Designing a nanobody against the ErfK/SrfK catalytic domain

A proline in a surface loop is the landmark of this site on the catalytic domain of ErfK/SrfK, a probable L,D-transpeptidase from Escherichia coli. The binder is a 123-residue nanobody, numbered sequentially along its chain, as is the target. Every structure and outcome here comes from computation rather than measurement.

Target sequence: KGIVVNVAEMRLYYYPPDSNTVEVFPIGIGQAGRETPRNWVTTVERKQEAPTWTPTPNTRREYAKRGESLPAFVPAGPDNPMGLYAIYIGRLYAIHGTNANFGIGLRVSQGCIRLRNDDIKYLFDNVPVGTRVQII

Starting nanobody: EVQLLESGGGEVQPGGSLRLSCAASGFTFSSKWMSWYRQAPGKQREWVSTISDGGITAYAESVKGRFTISRDNAKNTLYLQMSSLRAEDTAVYYCATSRRPRGGYGPPGSLYWGQGTLVTVKP

Predicted starting complex, target first:
Amino acid sequence: KGIVVNVAEMRLYYYPPDSNTVEVFPIGIGQAGRETPRNWVTTVERKQEAPTWTPTPNTRREYAKRGESLPAFVPAGPDNPMGLYAIYIGRLYAIHGTNANFGIGLRVSQGCIRLRNDDIKYLFDNVPVGTRVQII
Amino acid sequence: EVQLLESGGGEVQPGGSLRLSCAASGFTFSSKWMSWYRQAPGKQREWVSTISDGGITAYAESVKGRFTISRDNAKNTLYLQMSSLRAEDTAVYYCATSRRPRGGYGPPGSLYWGQGTLVTVKP
């Protein structure tokens, strides 16, 4: 039971602990070369409503190439690309929402997993800290 | 032209309540995420709450349980119901939305802002 993220399929599977069902969600993954680690088993370490974001130096350089300057710290809010909810799974990776409907963008860290906002809200409300997460 | 006009601020005793409104025009209100921010004297502007186009809400920890964001898409109006007000809630409150037509993308700071409404909670 727990969460399985299939990067090749771009799908997240949630297996609720008190049910024989599986729930399937479409996901987004970061830019090419910014991969979620494969064959990785971890757990939900913490959950955060209204996450903040500290862009990596690489992300800040990518924005600078477009003529845009990112701050070193992005407070919570609607212009934060993590959206309204985040589930942290270790090594600074997260399953999170988004503030955008399309794929130009900022990634909060390498290999982050984006869900539609209704989907991340559902997972946030139902997935306990400690839940097993397997990325394949 | 995008316009956001906040109202409903005023003086209130600690523990009191106020309801802020933000009248919006110049964009398709129902398709946009709407937010409240506030700025206390001498402080940086801070995020208070957001409501998505689908009605998903989120709150800063400092206001959770005391403030309620809502929207009326038929009236193009955003609301913030504030209760159990404290001295630290004293600030100018701003309505905000992204500069993009739907949802938002782009770097931080890509928001339209209203002119703000002052809320003063007496010490």

At the start, the binder's Trp33, Ser35 and Tyr37 surround that proline, target Pro78. Of the binder's three recognition loops, CDR2 covers target Leu84, while CDR3 reaches target Leu70, Val74, Asp79 and Phe102. Each round makes replacements in the best binder so far, the incumbent, and is judged against it.

Round 1. Following Trp33 to Ile and Tyr105 to Gly, predicted binding is essentially unaltered. In CDR1, the smaller Ile33 keeps target Pro78 and Asn99 but loses Leu84 and Asn117, and in CDR3, Gly105 only grazes target Phe102. New hydrogen bonds from binder Tyr37 and Ser98 may compensate. The starting design stays.

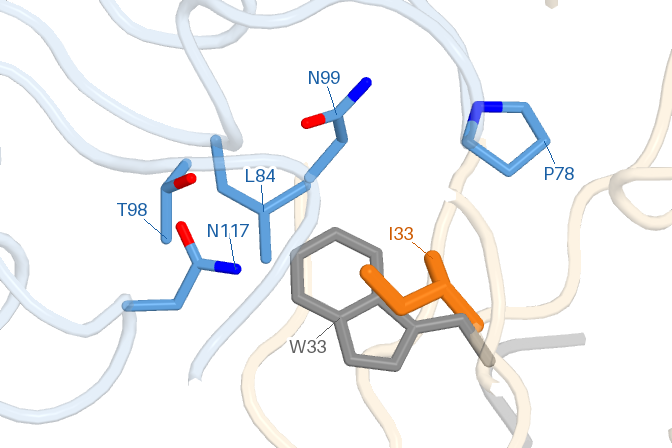
Trp33 to Ile near target Pro78, Leu84 and Asn99, with the old side chain gray, the new one orange and target residues blue. Only one of the repeated predictions is pictured each time, with dashes for its possible hydrogen bonds; the text follows the consensus of the predictions, so the two can differ.

Round 2. The binder bearing Tyr105 to Trp, Pro108 to Arg and Gly109 to Asn underperforms the incumbent in the prediction. The original CDR3 residues touch target Phe102, Leu70 and Val74 and hydrogen-bond to Asp79. The variant cannot be placed reliably, so its contacts offer no explanation.

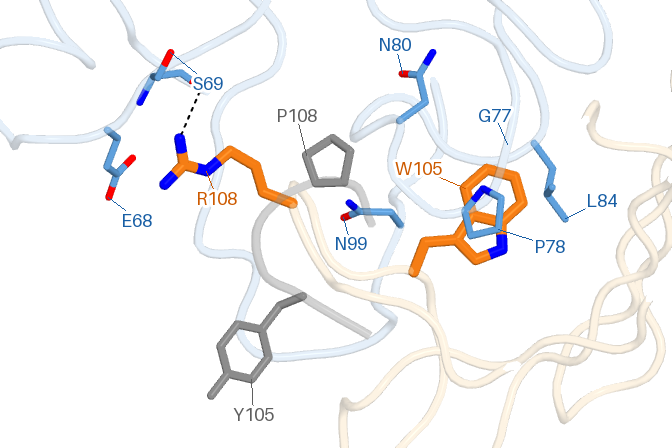
Tyr105 to Trp and Pro108 to Arg near target Glu68, Pro78 and Asn99, with the old binder overlaid on the new pose.

Round 3. Once Ala58 to Asn and Pro108 to Glu are introduced, the nanobody becomes a weaker predicted binder. Ala58 had rested on target Glu49 and Leu84, and Pro108 on target Leu70 and Val74. Polar replacements may suit these largely greasy surfaces poorly, though the new pose is too uncertain to tell.

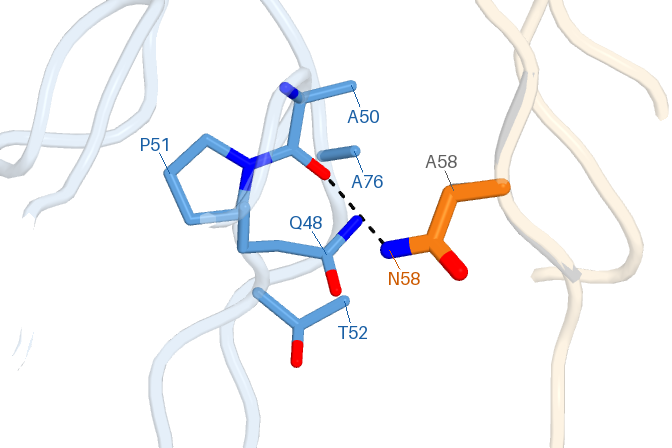
Ala58 to Asn near target Ala50 and Ala76, with the old binder overlaid on the new pose.

Round 4. For predicted binding, the combination of Thr50 to Asn, Tyr105 to Ile and Leu111 to His is detrimental. It alters the binder residues lying against target Leu84, Phe102 and Asp79, respectively. No dependable pose emerges, and no single replacement can be blamed.

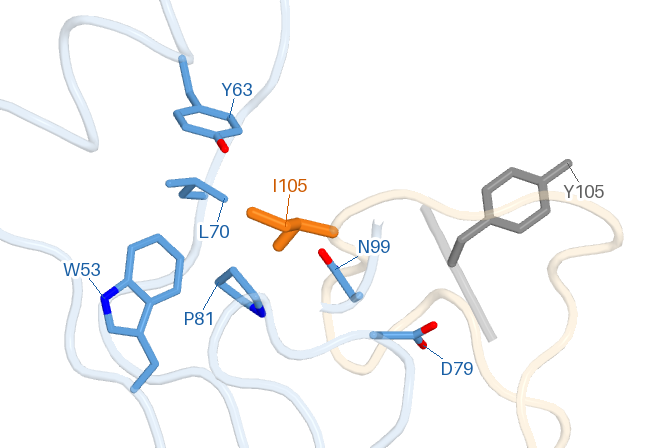
Tyr105 to Ile near target Trp53, Tyr63 and Asp79, with the old binder overlaid on the new pose.

Round 5. Here is the call for Tyr105 to Gly and Pro107 to Tyr: predicted binding is sharply up. Position 105 trades ring packing on target Phe102 for backbone hydrogen bonds to target Pro78 and Asn99. Tyr107, like the proline before it, only brushes the target, while binder Ser110 gains a hydrogen bond to target Asp79. Adding glycine and removing proline may let CDR3 settle differently, although Gly105 brought no net gain alongside Ile33 in round 1. Both replacements are carried forward.

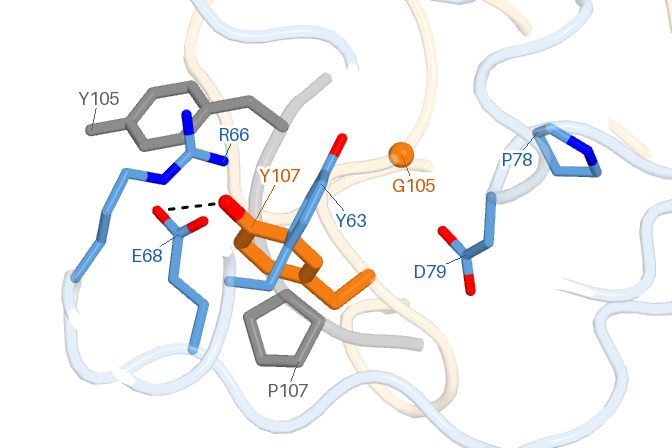
Tyr105 to Gly and Pro107 to Tyr near target Tyr63, Pro78 and Asp79, with the old binder overlaid on the new pose.

Round 6. Following Phe29 to Ile, Trp33 to Asn and Ser110 to Asn, modelled binding is greatly reduced. Asn33 hydrogen-bonds to the backbone of target Pro78 but gives up Leu84 and Asn99. Asn110 loses the bond to target Asp79, and the pose shifts. Position 29 has no stable target contact either way, so any effect there is probably indirect.

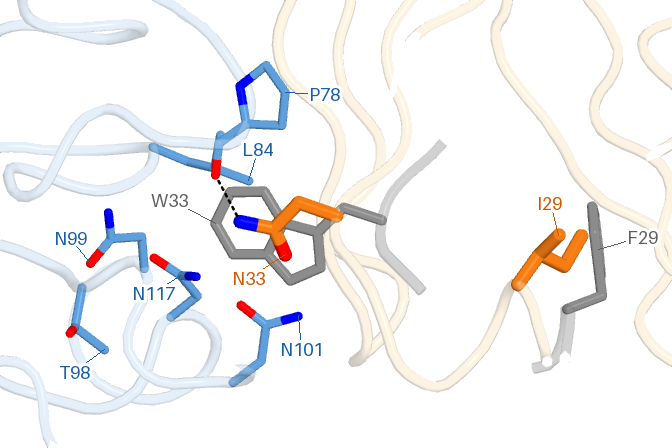
Trp33 to Asn and Phe29 to Ile, with target Pro78, Leu84 and Asn99.

Round 7. The binder bearing Ser52 to Asp and Ile56 to Thr is predicted to underperform the incumbent. These CDR2 replacements add hydrogen bonds to target Asn117 and the backbone of Asp118. However, Thr56 lacks isoleucine's contact with target Tyr85, and binder Trp33 leaves target Leu84. The new bonds may not repay the cost of stripping water from polar groups.

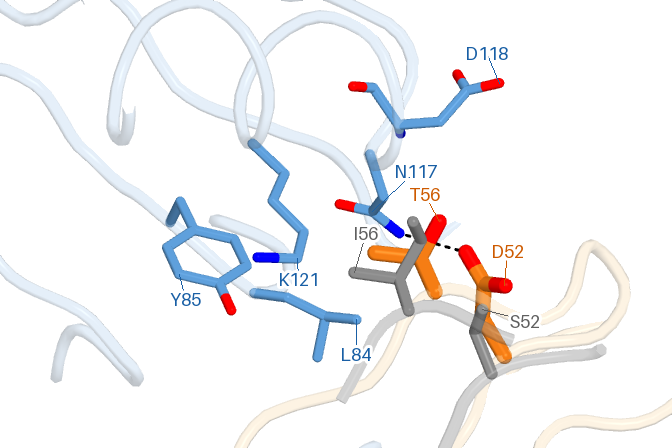
Ile56 to Thr and Ser52 to Asp near target Leu84, Asn117 and Asp118.

Round 8. Once Gly54 to Glu and Ile56 to Thr are introduced, the modelled binder is neither tighter nor weaker. Glu54 hydrogen-bonds to target Asn101, where glycine made no stable contact, but sits near the like charge of target Asp118. Thr56 bonds to that aspartate and again lacks target Tyr85. Gains and costs plausibly cancel, and the incumbent stays.

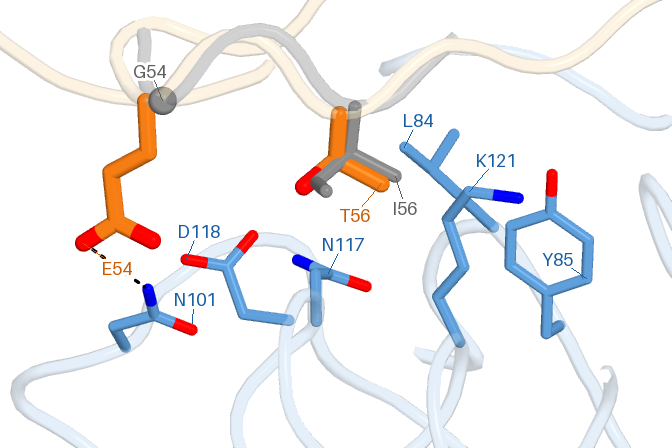
Ile56 to Thr and Gly54 to Glu near target Tyr85, Asn101 and Asp118.

Round 9. For computed binding, the set of Tyr59 to Met, Gly103 to Asn and Pro108 to Tyr is detrimental. Met59 keeps the backbone bond to target Glu49, Asn103 meets target Phe102, and Tyr108 spreads over target Leu70, Pro71, Val74 and Pro75. Yet binder Gly104 and Gly105 lose their backbone bonds to target Asn99 and Pro78, which may outweigh the extra packing.

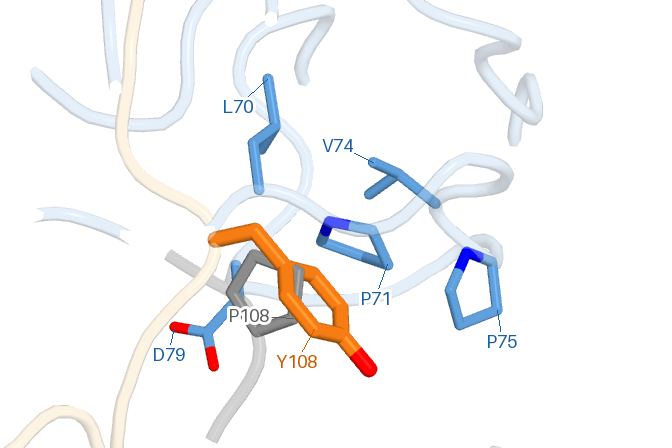
Pro108 to Tyr near target Leu70, Pro71 and Val74, with the old binder overlaid on the new pose.

Round 10. The call for Trp33 to Ile, Gly54 to Glu and Ala58 to Val is that predicted binding is up. Val58 keeps alanine's partners and adds target Ala50 and Tyr85. Ile33 holds target Pro78 and Asn99, and Glu54 lies against target Asp118. The pose shifts, shedding backbone bonds from binder Thr57 and Tyr59, and Tyr107 now nestles among target Trp53, Leu70, Pro71 and Val74. Fuller hydrophobic packing is a plausible cause, though no replacement is isolated. All three enter the incumbent.

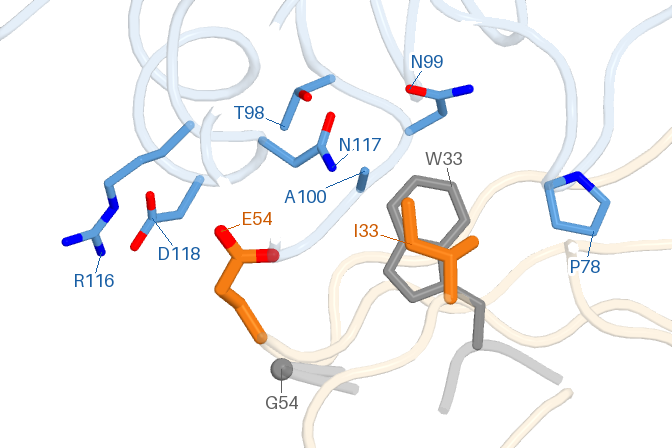
Trp33 to Ile and Gly54 to Glu near target Pro78, Asn99 and Asp118.

Round 11. Following Gly106 to Ser and Leu111 to Asn in CDR3, expected binding is about the same. Ser106 keeps the backbone bond to target Asn99 and adds bonds to target Tyr63 and Arg114. Asn111 touches target Pro78 and Asp79, as leucine did. The extra bonds bring no evident benefit, and neither replacement is kept.

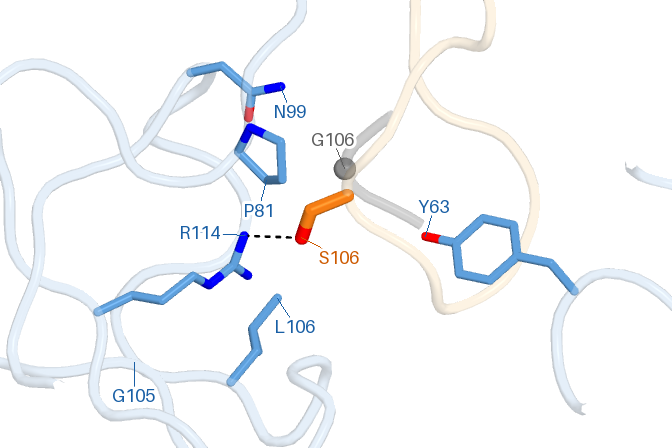
Gly106 to Ser near target Tyr63, Asn99 and Arg114.

Round 12. The binder bearing Ser31 to Leu, Ile33 to His and Gly104 to Glu falls far short of the incumbent in the prediction. Of the original residues, only Ile33 sits firmly on the target, at Pro78 and Asn99. The more polar histidine is therefore a suspect, but there is no trustworthy pose to check.

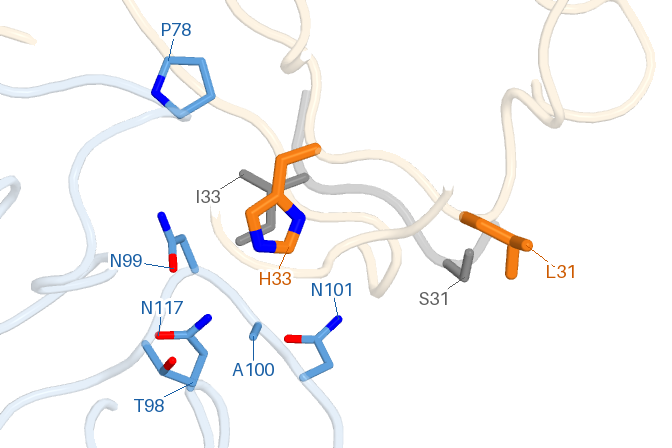
Ile33 to His and Ser31 to Leu near target Pro78, Asn99 and Asn101.

Round 13. Once Glu54 to Arg and Gly106 to Trp are introduced, the binder is predicted to be weaker. Arg54 turns the charge mismatch with target Asp118 into a salt bridge, and Trp106 covers target Leu70, Pro71 and Val74. But the pose shifts, position 106 loses its bond to target Asn99, and binder Tyr107 comes off target Leu70 and Pro71. The tryptophan seems to compete with its neighbor for one patch.

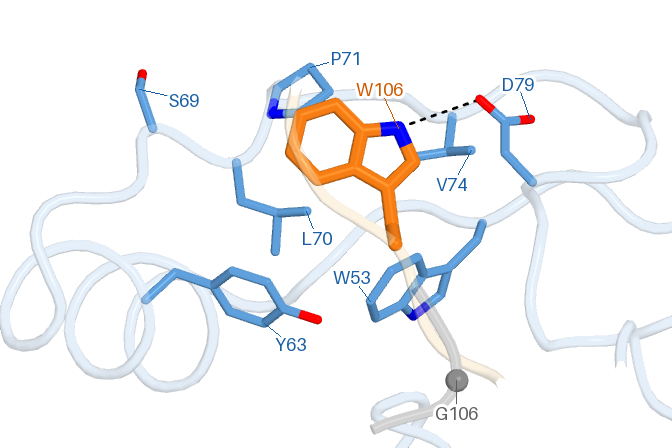
Gly106 to Trp near target Leu70, Pro71 and Val74, with the old binder overlaid on the new pose.

Round 14. For modelled binding, combining Ile33 to Tyr, Pro101 to Asp and Tyr107 to Pro is severely detrimental. This removes the ring that lies among target Trp53, Leu70, Pro71 and Val74, changes a partner of target Pro78, and adds charge near target Phe102. Any of these could matter, since the new arrangement is unresolved.

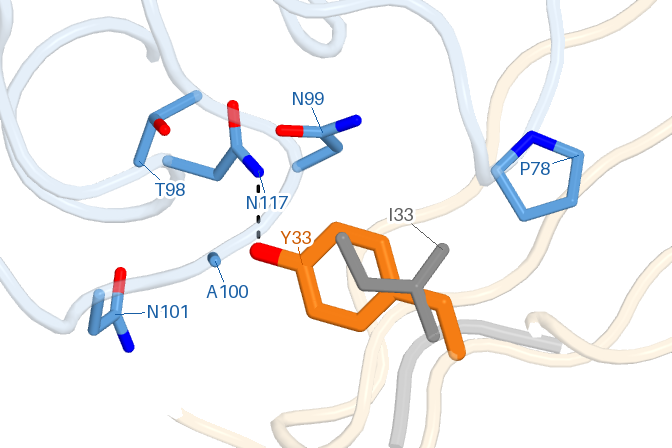
Ile33 to Tyr near target Pro78 and Asn99.

Round 15. Here is the call for Ser31 to Glu and Asp53 to Ser: predicted binding is slightly up. Both positions, in CDR1 and CDR2, ease away from target Asn101, while binder Tyr107 gains packing against target Tyr63. The local contacts do not clearly explain this small gain. Both replacements are kept.

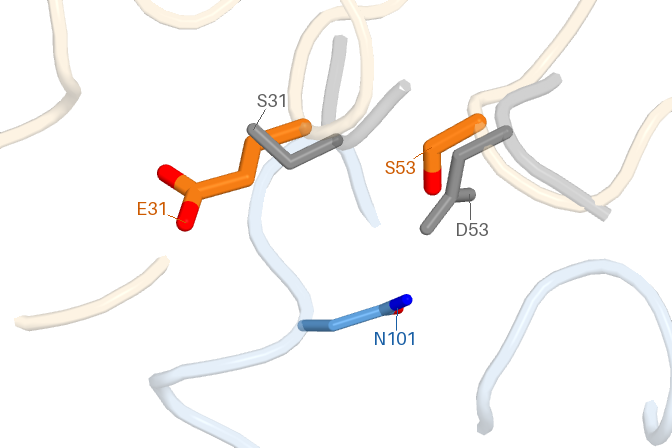
Asp53 to Ser and Ser31 to Glu, with target Asn101.

Round 16. Following Ser98 to Met and Gly106 to Leu, computed binding is reduced. Met98 touches more of the target but loses serine's hydrogen bond to the backbone of target Pro78. Leu106 reaches target Phe102, Val108 and Arg114, while binder Arg100 and Pro101 lose target Phe102 and Ala100. Again, added bulk in CDR3 appears to displace existing contacts.

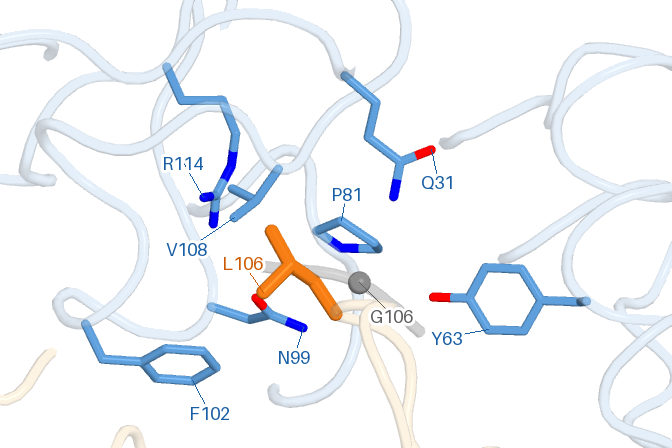
Gly106 to Leu near target Phe102, Val108 and Arg114.

Round 17. The binder bearing Arg102 to Asp and Gly105 to Asn is predicted to underperform the incumbent by a wide margin. The charge reversal swaps a salt bridge with target Glu68 for one with target Arg114. Asn105 bonds to target Gln31 and Val108, where glycine only skimmed the surface. The pose shifts, costing binder Thr50 its contact with target Leu84 and binder Ser98 its bond to target Pro78. The new partners may pull CDR3 out of place.

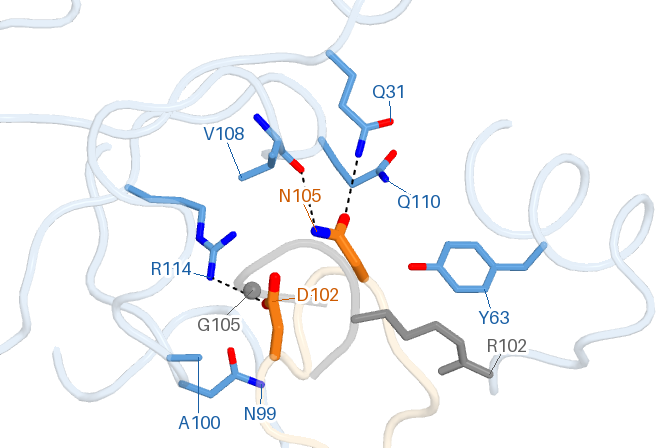
Gly105 to Asn and Arg102 to Asp near target Gln31, Val108 and Arg114, with the old binder overlaid on the new pose.

Round 18. For predicted binding, pairing Glu54 to Tyr with Arg100 to Trp is detrimental. Tyr54 loses glutamate's hydrogen bond to target Asn101 and its contact with Asp118, and binder Ser52 leaves target Leu84 and Asn117. Trp100 keeps target Phe102 and adds Ala100, apparently too little to offset a looser CDR2.

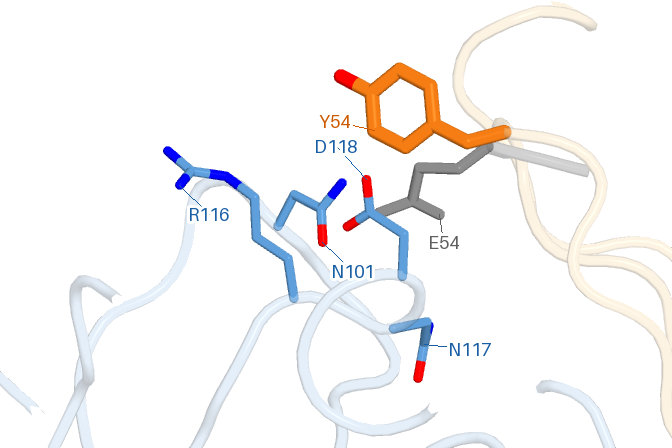
Glu54 to Tyr near target Asn101, Asn117 and Asp118.

The best design is the incumbent from round 15, predicted to bind far better than the start. It carries Ser31 to Glu, Trp33 to Ile, Asp53 to Ser, Gly54 to Glu, Ala58 to Val, Tyr105 to Gly and Pro107 to Tyr.

Final nanobody: EVQLLESGGGEVQPGGSLRLSCAASGFTFSEKIMSWYRQAPGKQREWVSTISSEGITVYAESVKGRFTISRDNAKNTLYLQMSSLRAEDTAVYYCATSRRPRGGGGYPGSLYWGQGTLVTVKP

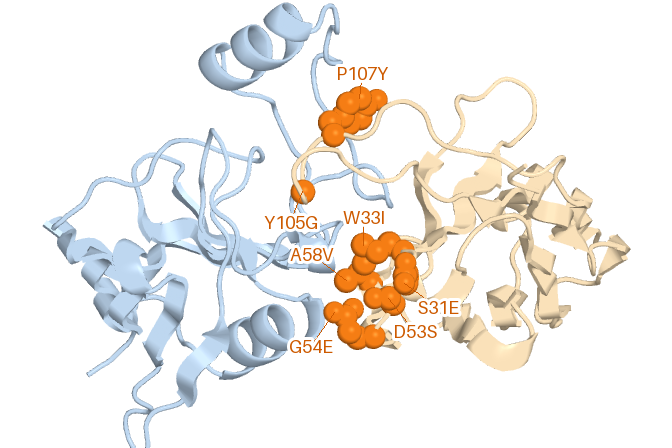
The final complex, with the target pale blue, the binder pale orange and side chains that differ from the start as orange spheres.

What does this target want? Because replacements always come in groups, preferences at single positions are inferences. The predictions favor enclosing target Pro78 with binder Ile33, Ser35, Tyr37 and Leu111, plus a hydrogen bond from Ser98. Around target Leu84, they favor the branched hydrophobic side chains of binder Ile56 and Val58. In CDR3, they favor glycine at 105, a small residue at 106 to bond with target Asn99 through its backbone, and tyrosine at 107 against target Trp53, Tyr63, Leu70, Pro71 and Val74. Binder Lys64 and Arg102 supply positive charges for target Glu49 and Glu68, and binder Glu54 is accommodated despite the nearby target Asp118.

The predictions disfavor combinations that put Asn, His or Tyr at binder position 33, bulk at 106, or Arg, Glu or Tyr in place of Pro108. They also give little reason to chase a new salt bridge or hydrogen bond when it disturbs packing that is already in place.